Substitutions in an antibody Fv modelled against a Bremerella protein

The target was a carboxypeptidase-like regulatory domain-containing protein from unclassified Bremerella, possibly a single domain of it.

Target sequence: MIRFTLLLTFALCVGCSNSMPSNVADVSGMVTVDGKPAPGAMVSFSPTGEGRTSFGLTDDTGHYRLVYTNEVPGALIGDHDVSINNTPPPGKPKPSVLVPAKFTQTGKLSAKVVPGEVNEINFALKSK

Starting Fv, with heavy (HC) and light (LC) chains each numbered sequentially: VH: QVQLVQSGAEVKKPGASVKVSCKASGYNSTDYNMHWVRQAPGQGLEWMGEITGAYSLKNYNEKFKSRVTMTRDTSTSTVYMELSSLRSEDTAVYYCARQNDNSALDLWGQGTTVTVSS VL: DIQMTQSPSSLSASVGDRVTITCRASQGIYKKLAWYQQKPGKAPKLLIYSASSLETGVPSRFSGSGSGTDFTFTISSLQPEDIATYYCQQVRQPPHTFGQGTKLEIK

All structures and outcomes were computed, and none was tested experimentally.

In the first round, the binder was changed by HC Thr30Ser, with no net effect on predicted binding. This CDR-H1 threonine had only grazed target Asn70, whereas serine hydrogen-bonded to it. The added bond brought no evident gain, and threonine was kept.

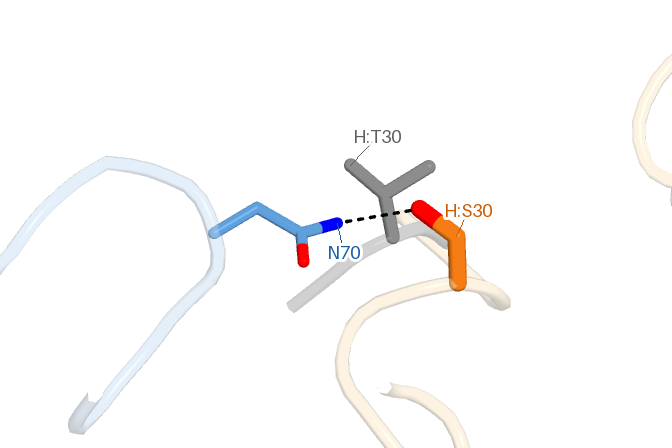
HC Thr30Ser beside target Asn70, with the old side chain gray, the new one orange and target residues blue. Here and below, any dashes link polar atoms that lie close in one sampled model; some don't hold up in repeat predictions, and the text doesn't count them.

Versus the current lead, HC Tyr32Asp was predicted to bind about equally well. The tyrosine had made marginal contact with target Arg52. Aspartate, despite its complementary charge, found no stable partner, although neighboring HC Asp31 gained a hydrogen bond to target Asn70. The lead was unchanged.

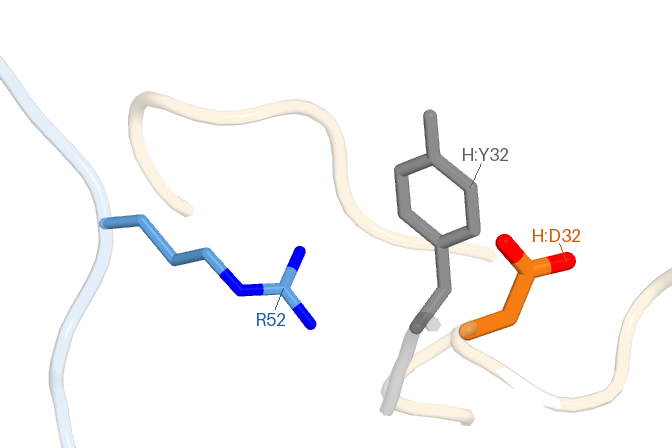
HC Tyr32Asp near target Arg52.

Modelling of HC Thr52Asp, LC Ser50Ile and LC Arg92Lys together placed the variant far below the current lead, and it was dropped. In CDR-H2, aspartate lost most of the threonine's contact with target Phe55. Isoleucine in CDR-L2 still rested against target Glu50, while lysine in CDR-L3 preserved the salt bridge to target Asp81 and added a hydrogen bond to Thr106. A carboxylate beside an aromatic face was a plausible liability, but no substitution was tested alone.

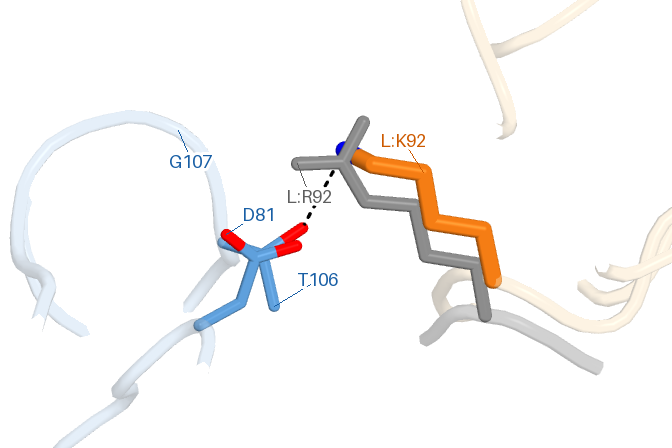
LC Arg92Lys with target Asp81, Thr106 and Gly107.

Our model suggested that HC Asp31Lys enhanced recognition of the target, and this variant became the lead. The backbone hydrogen bond to target Arg52 survived, and the longer side chain reached target Thr69. That additional packing may have helped, since charge alone would not obviously favor lysine near an arginine.

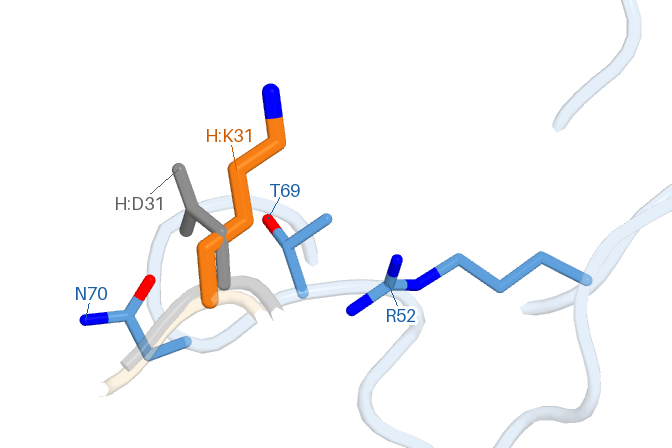
HC Asp31Lys with target Arg52, Thr69 and Asn70.

The CDR-H2 substitution HC Leu57Lys weakened predicted binding and was discarded. Leucine had lain against target Met42 and Leu57, while lysine kept Met42 but exchanged Leu57 for Asn85. HC Ala54 and Tyr55 also lost target Val67, gaining Phe55 and Met42 respectively. The hydrophobic patch probably accommodated a charged side chain poorly.

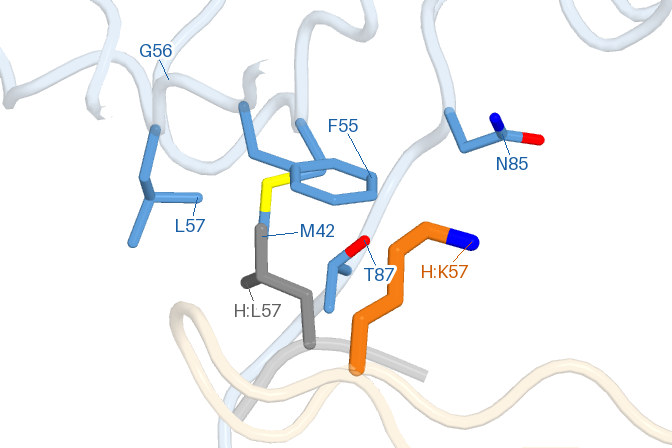
HC Leu57Lys among target Met42, Phe55, Gly56, Leu57, Asn85 and Thr87.

The HC Tyr32Trp variant was expected to bind about as well as the current lead and was not adopted. The larger ring settled against target Arg52, which tyrosine had only brushed. Together with the aspartate result, this suggested that the side chain here mattered little.

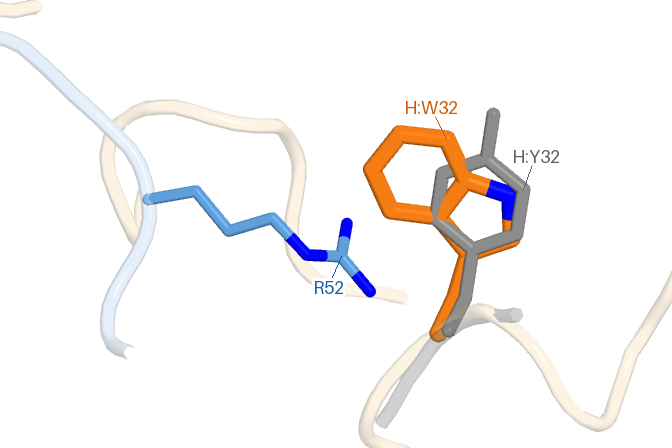
HC Tyr32Trp beside target Arg52.

The next round introduced HC Lys58Pro, which enhanced predicted binding and was carried forward. In the preceding lead, lysine had only skimmed target Met42, Thr87 and Pro90. Proline made no lasting contact itself, but HC Tyr55 gained packing with target Leu57, and HC Leu57 with target Pro89. The benefit therefore appeared indirect, perhaps arising from better seating of CDR-H2.

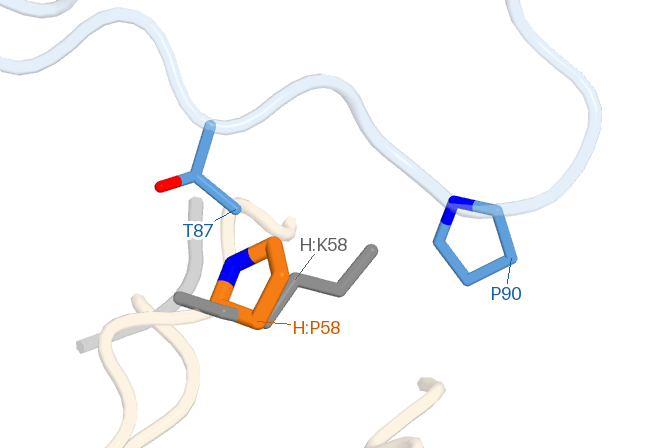
HC Lys58Pro near target Thr87 and Pro90.

Compared with the current lead, LC Arg92Leu was predicted to bind worse and was set aside. The salt bridge to target Asp81 gave way to contact with Thr106 and a backbone hydrogen bond to Ser46. The Fv shifted, forming new light-chain hydrogen bonds to target Gly51 and Thr106 while losing heavy-chain packing with Met42, Leu57 and Thr69. Arginine may thus have helped position both chains.

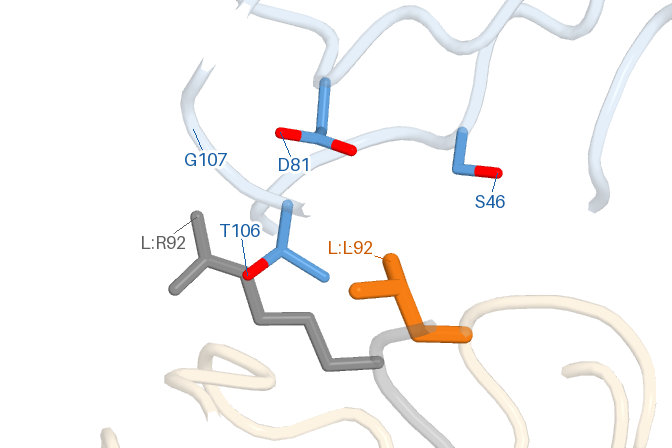
LC Arg92Leu with target Ser46, Asp81, Thr106 and Gly107.

Evaluation of HC Pro58Ala placed its predicted binding level with the current lead, so proline stayed. Where proline had no consistent contact, alanine lightly touched target Thr87. Elsewhere, LC Gln93 gained a hydrogen bond to the target Thr106 backbone, and HC Tyr55 lost target Phe55. The earlier gain probably owed more to removing lysine than to proline's rigidity.

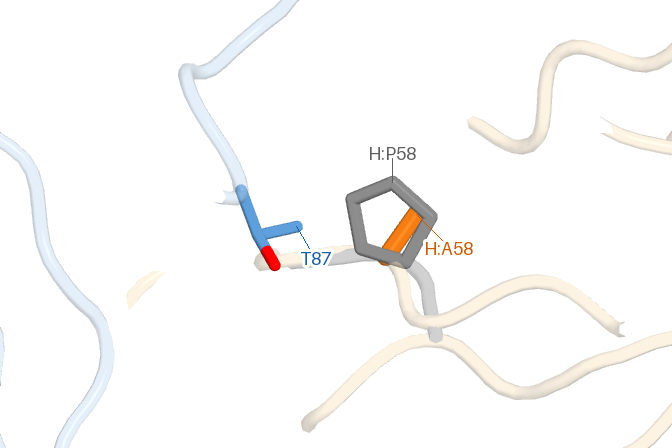
HC Pro58Ala near target Thr87.

The model indicated that LC Tyr30Arg did not appreciably affect recognition, and tyrosine was retained. Both residues lay along target Thr48 from CDR-L1, with arginine replacing the tyrosine's hydrogen bond to target Asp81 by a salt bridge. Hydrogen bonds gained at target Glu50 and Thr106 accompanied lost packing by HC Tyr55 and LC Lys32. Either long, hydrogen-donating side chain seemed adequate.

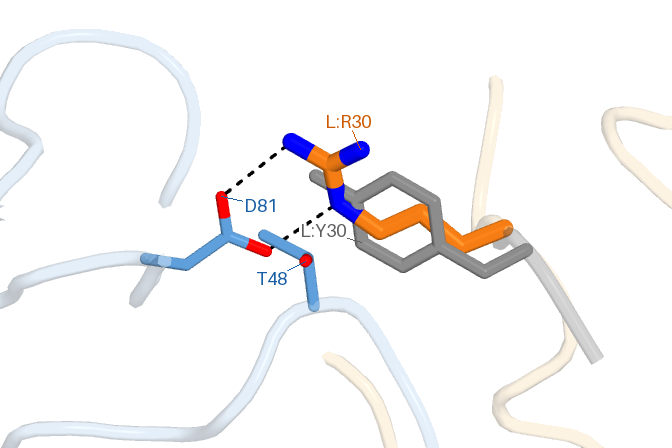
LC Tyr30Arg with target Thr48 and Asp81.

The combination of HC Asn33Val, LC Ser50Arg and LC Arg92Asn greatly weakened predicted binding and was not kept. Valine made fuller contact with target Phe55 than asparagine had. Arginine at LC position 50 lay against target Gly49 and Glu50, but lost the serine's hydrogen bond to Glu50 without forming a salt bridge. Asparagine at LC position 92 traded the Asp81 salt bridge for a hydrogen bond to target Thr106, and LC Lys32 lost its bond to the target Gly49 backbone. Loss of Arg92 probably contributed, given the leucine result, but its share could not be separated.

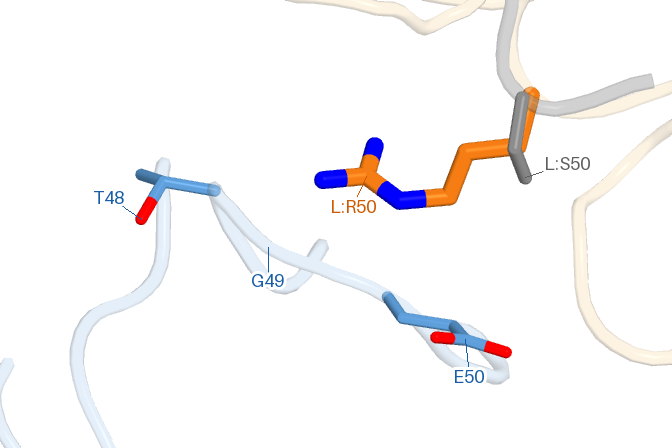
LC Ser50Arg with target Thr48, Gly49 and Glu50.

The HC Thr30Ala variant was predicted to bind as well as the current lead, which remained in place. Threonine was by then hydrogen-bonded to target Asn70, and alanine reached the same residue through its backbone. The hydroxyl appeared dispensable.

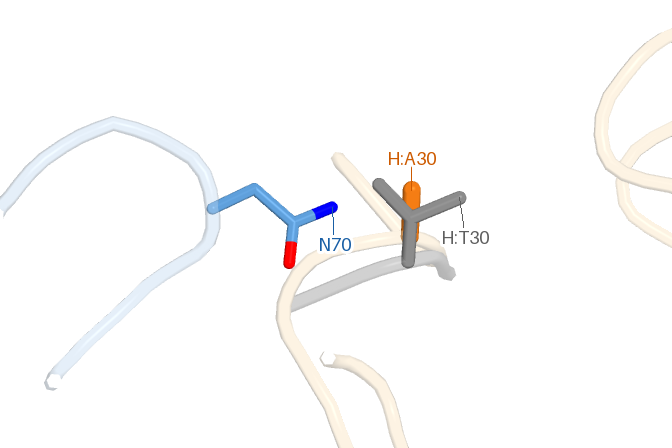
HC Thr30Ala beside target Asn70.

The binder was then changed by HC Gly53Ala, HC Leu57Trp and HC Ser103His, which together enhanced predicted binding and gave a new lead. Alanine came lightly against target Asn70, where glycine had made no regular contact. Tryptophan covered target Met42 and Leu57 in place of the leucine's Met42 and Pro89. In CDR-H3, where serine had not engaged the target, histidine hydrogen-bonded to the Gly51 backbone and nestled against Arg52 and Thr53. HC Tyr55 gained target Met42, while HC Thr30 lost a bond to target Asn70 and HC Lys31 lost target Thr69. Hydrophobic coverage and the histidine contacts were both plausible contributors, although neither was isolated.

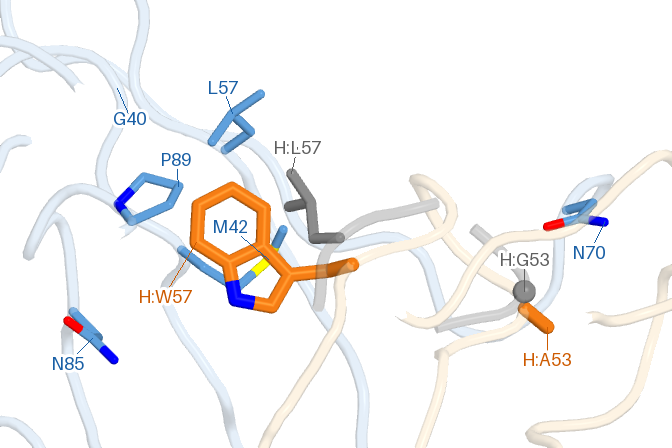
HC Leu57Trp and HC Gly53Ala with target Gly40, Met42, Leu57, Asn70, Asn85 and Pro89.

Against the current lead, HC Asp101Tyr was predicted to bind less well and was rejected. This CDR-H3 position kept its backbone-to-backbone hydrogen bond with target Arg52, but the salt bridge was replaced by ring packing. Aromatic contact apparently could not compensate for the lost charge pair.

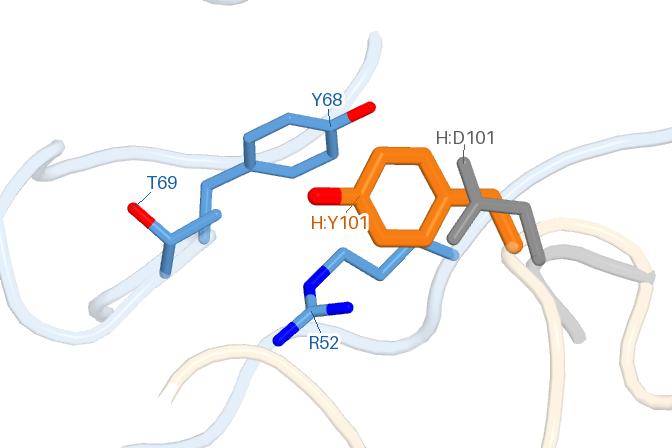
HC Asp101Tyr with target Arg52, Tyr68 and Thr69.

Modelling of HC Thr52Pro placed it below the current lead, and threonine was kept. Both residues contacted target Phe55, but HC Ala54 lost that ring while HC Trp57 gained target Pro88 and Pro89. Proline may have reshaped CDR-H2, although the contacts did not clearly explain the decline.

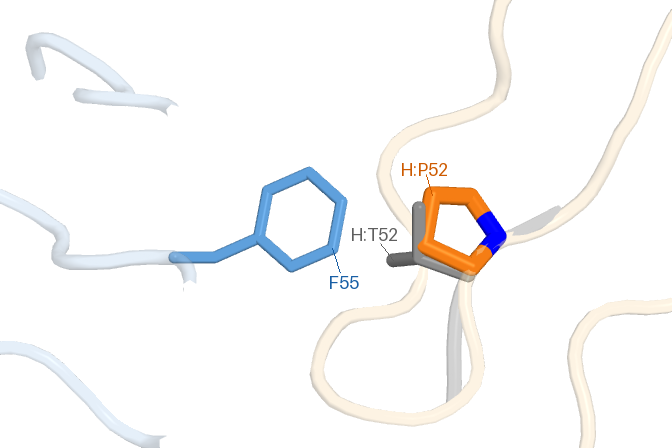
HC Thr52Pro beside target Phe55.

The best design carried HC Asp31Lys, Gly53Ala, Leu57Trp, Lys58Pro and Ser103His, with an unchanged light chain. It was predicted to bind far better than the starting Fv, through a confidently modelled interface.

Final sequence: VH: QVQLVQSGAEVKKPGASVKVSCKASGYNSTKYNMHWVRQAPGQGLEWMGEITAAYSWPNYNEKFKSRVTMTRDTSTSTVYMELSSLRSEDTAVYYCARQNDNHALDLWGQGTTVTVSS VL: DIQMTQSPSSLSASVGDRVTITCRASQGIYKKLAWYQQKPGKAPKLLIYSASSLETGVPSRFSGSGSGTDFTFTISSLQPEDIATYYCQQVRQPPHTFGQGTKLEIK

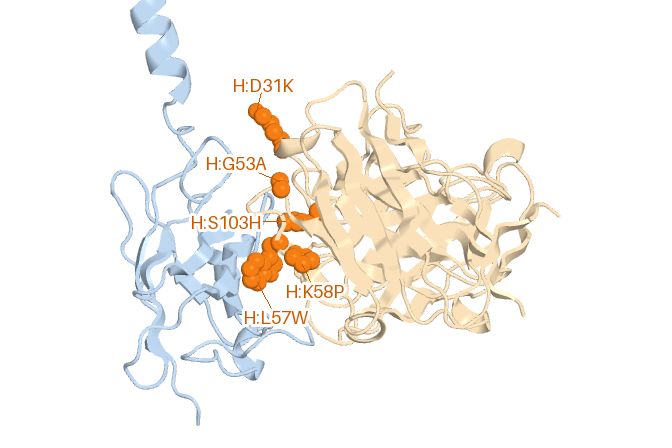
The final complex, with the target pale blue, the binder pale orange and side chains differing from the start shown as orange spheres.

Overall, the predictions favored hydrophobic coverage of the target's Met42, Phe55, Leu57 and Val67 patch by CDR-H2, with Thr52, Ala54, Tyr55 and leucine or tryptophan at HC position 57, followed by proline or alanine. They also favored two charge pairs, HC Asp101 with target Arg52 and LC Arg92 with target Asp81. Between these, the target loop from Pro47 to Thr53 was held by hydrogen bonds from HC Lys31, Asn102 and His103 and from LC Lys32 and Ser50, while LC Gln93 engaged target Thr106. Lysine was preferred to aspartate at HC position 31, LC position 30 accepted tyrosine or arginine, and HC positions 30 and 32 tolerated every replacement tried. The predictions argued against lysine at HC positions 57 and 58, proline at HC position 52, and trading either salt bridge for packing. Changes at LC Ser50 and aspartate at HC position 52 remained suspect, having appeared only in combinations that fared poorly.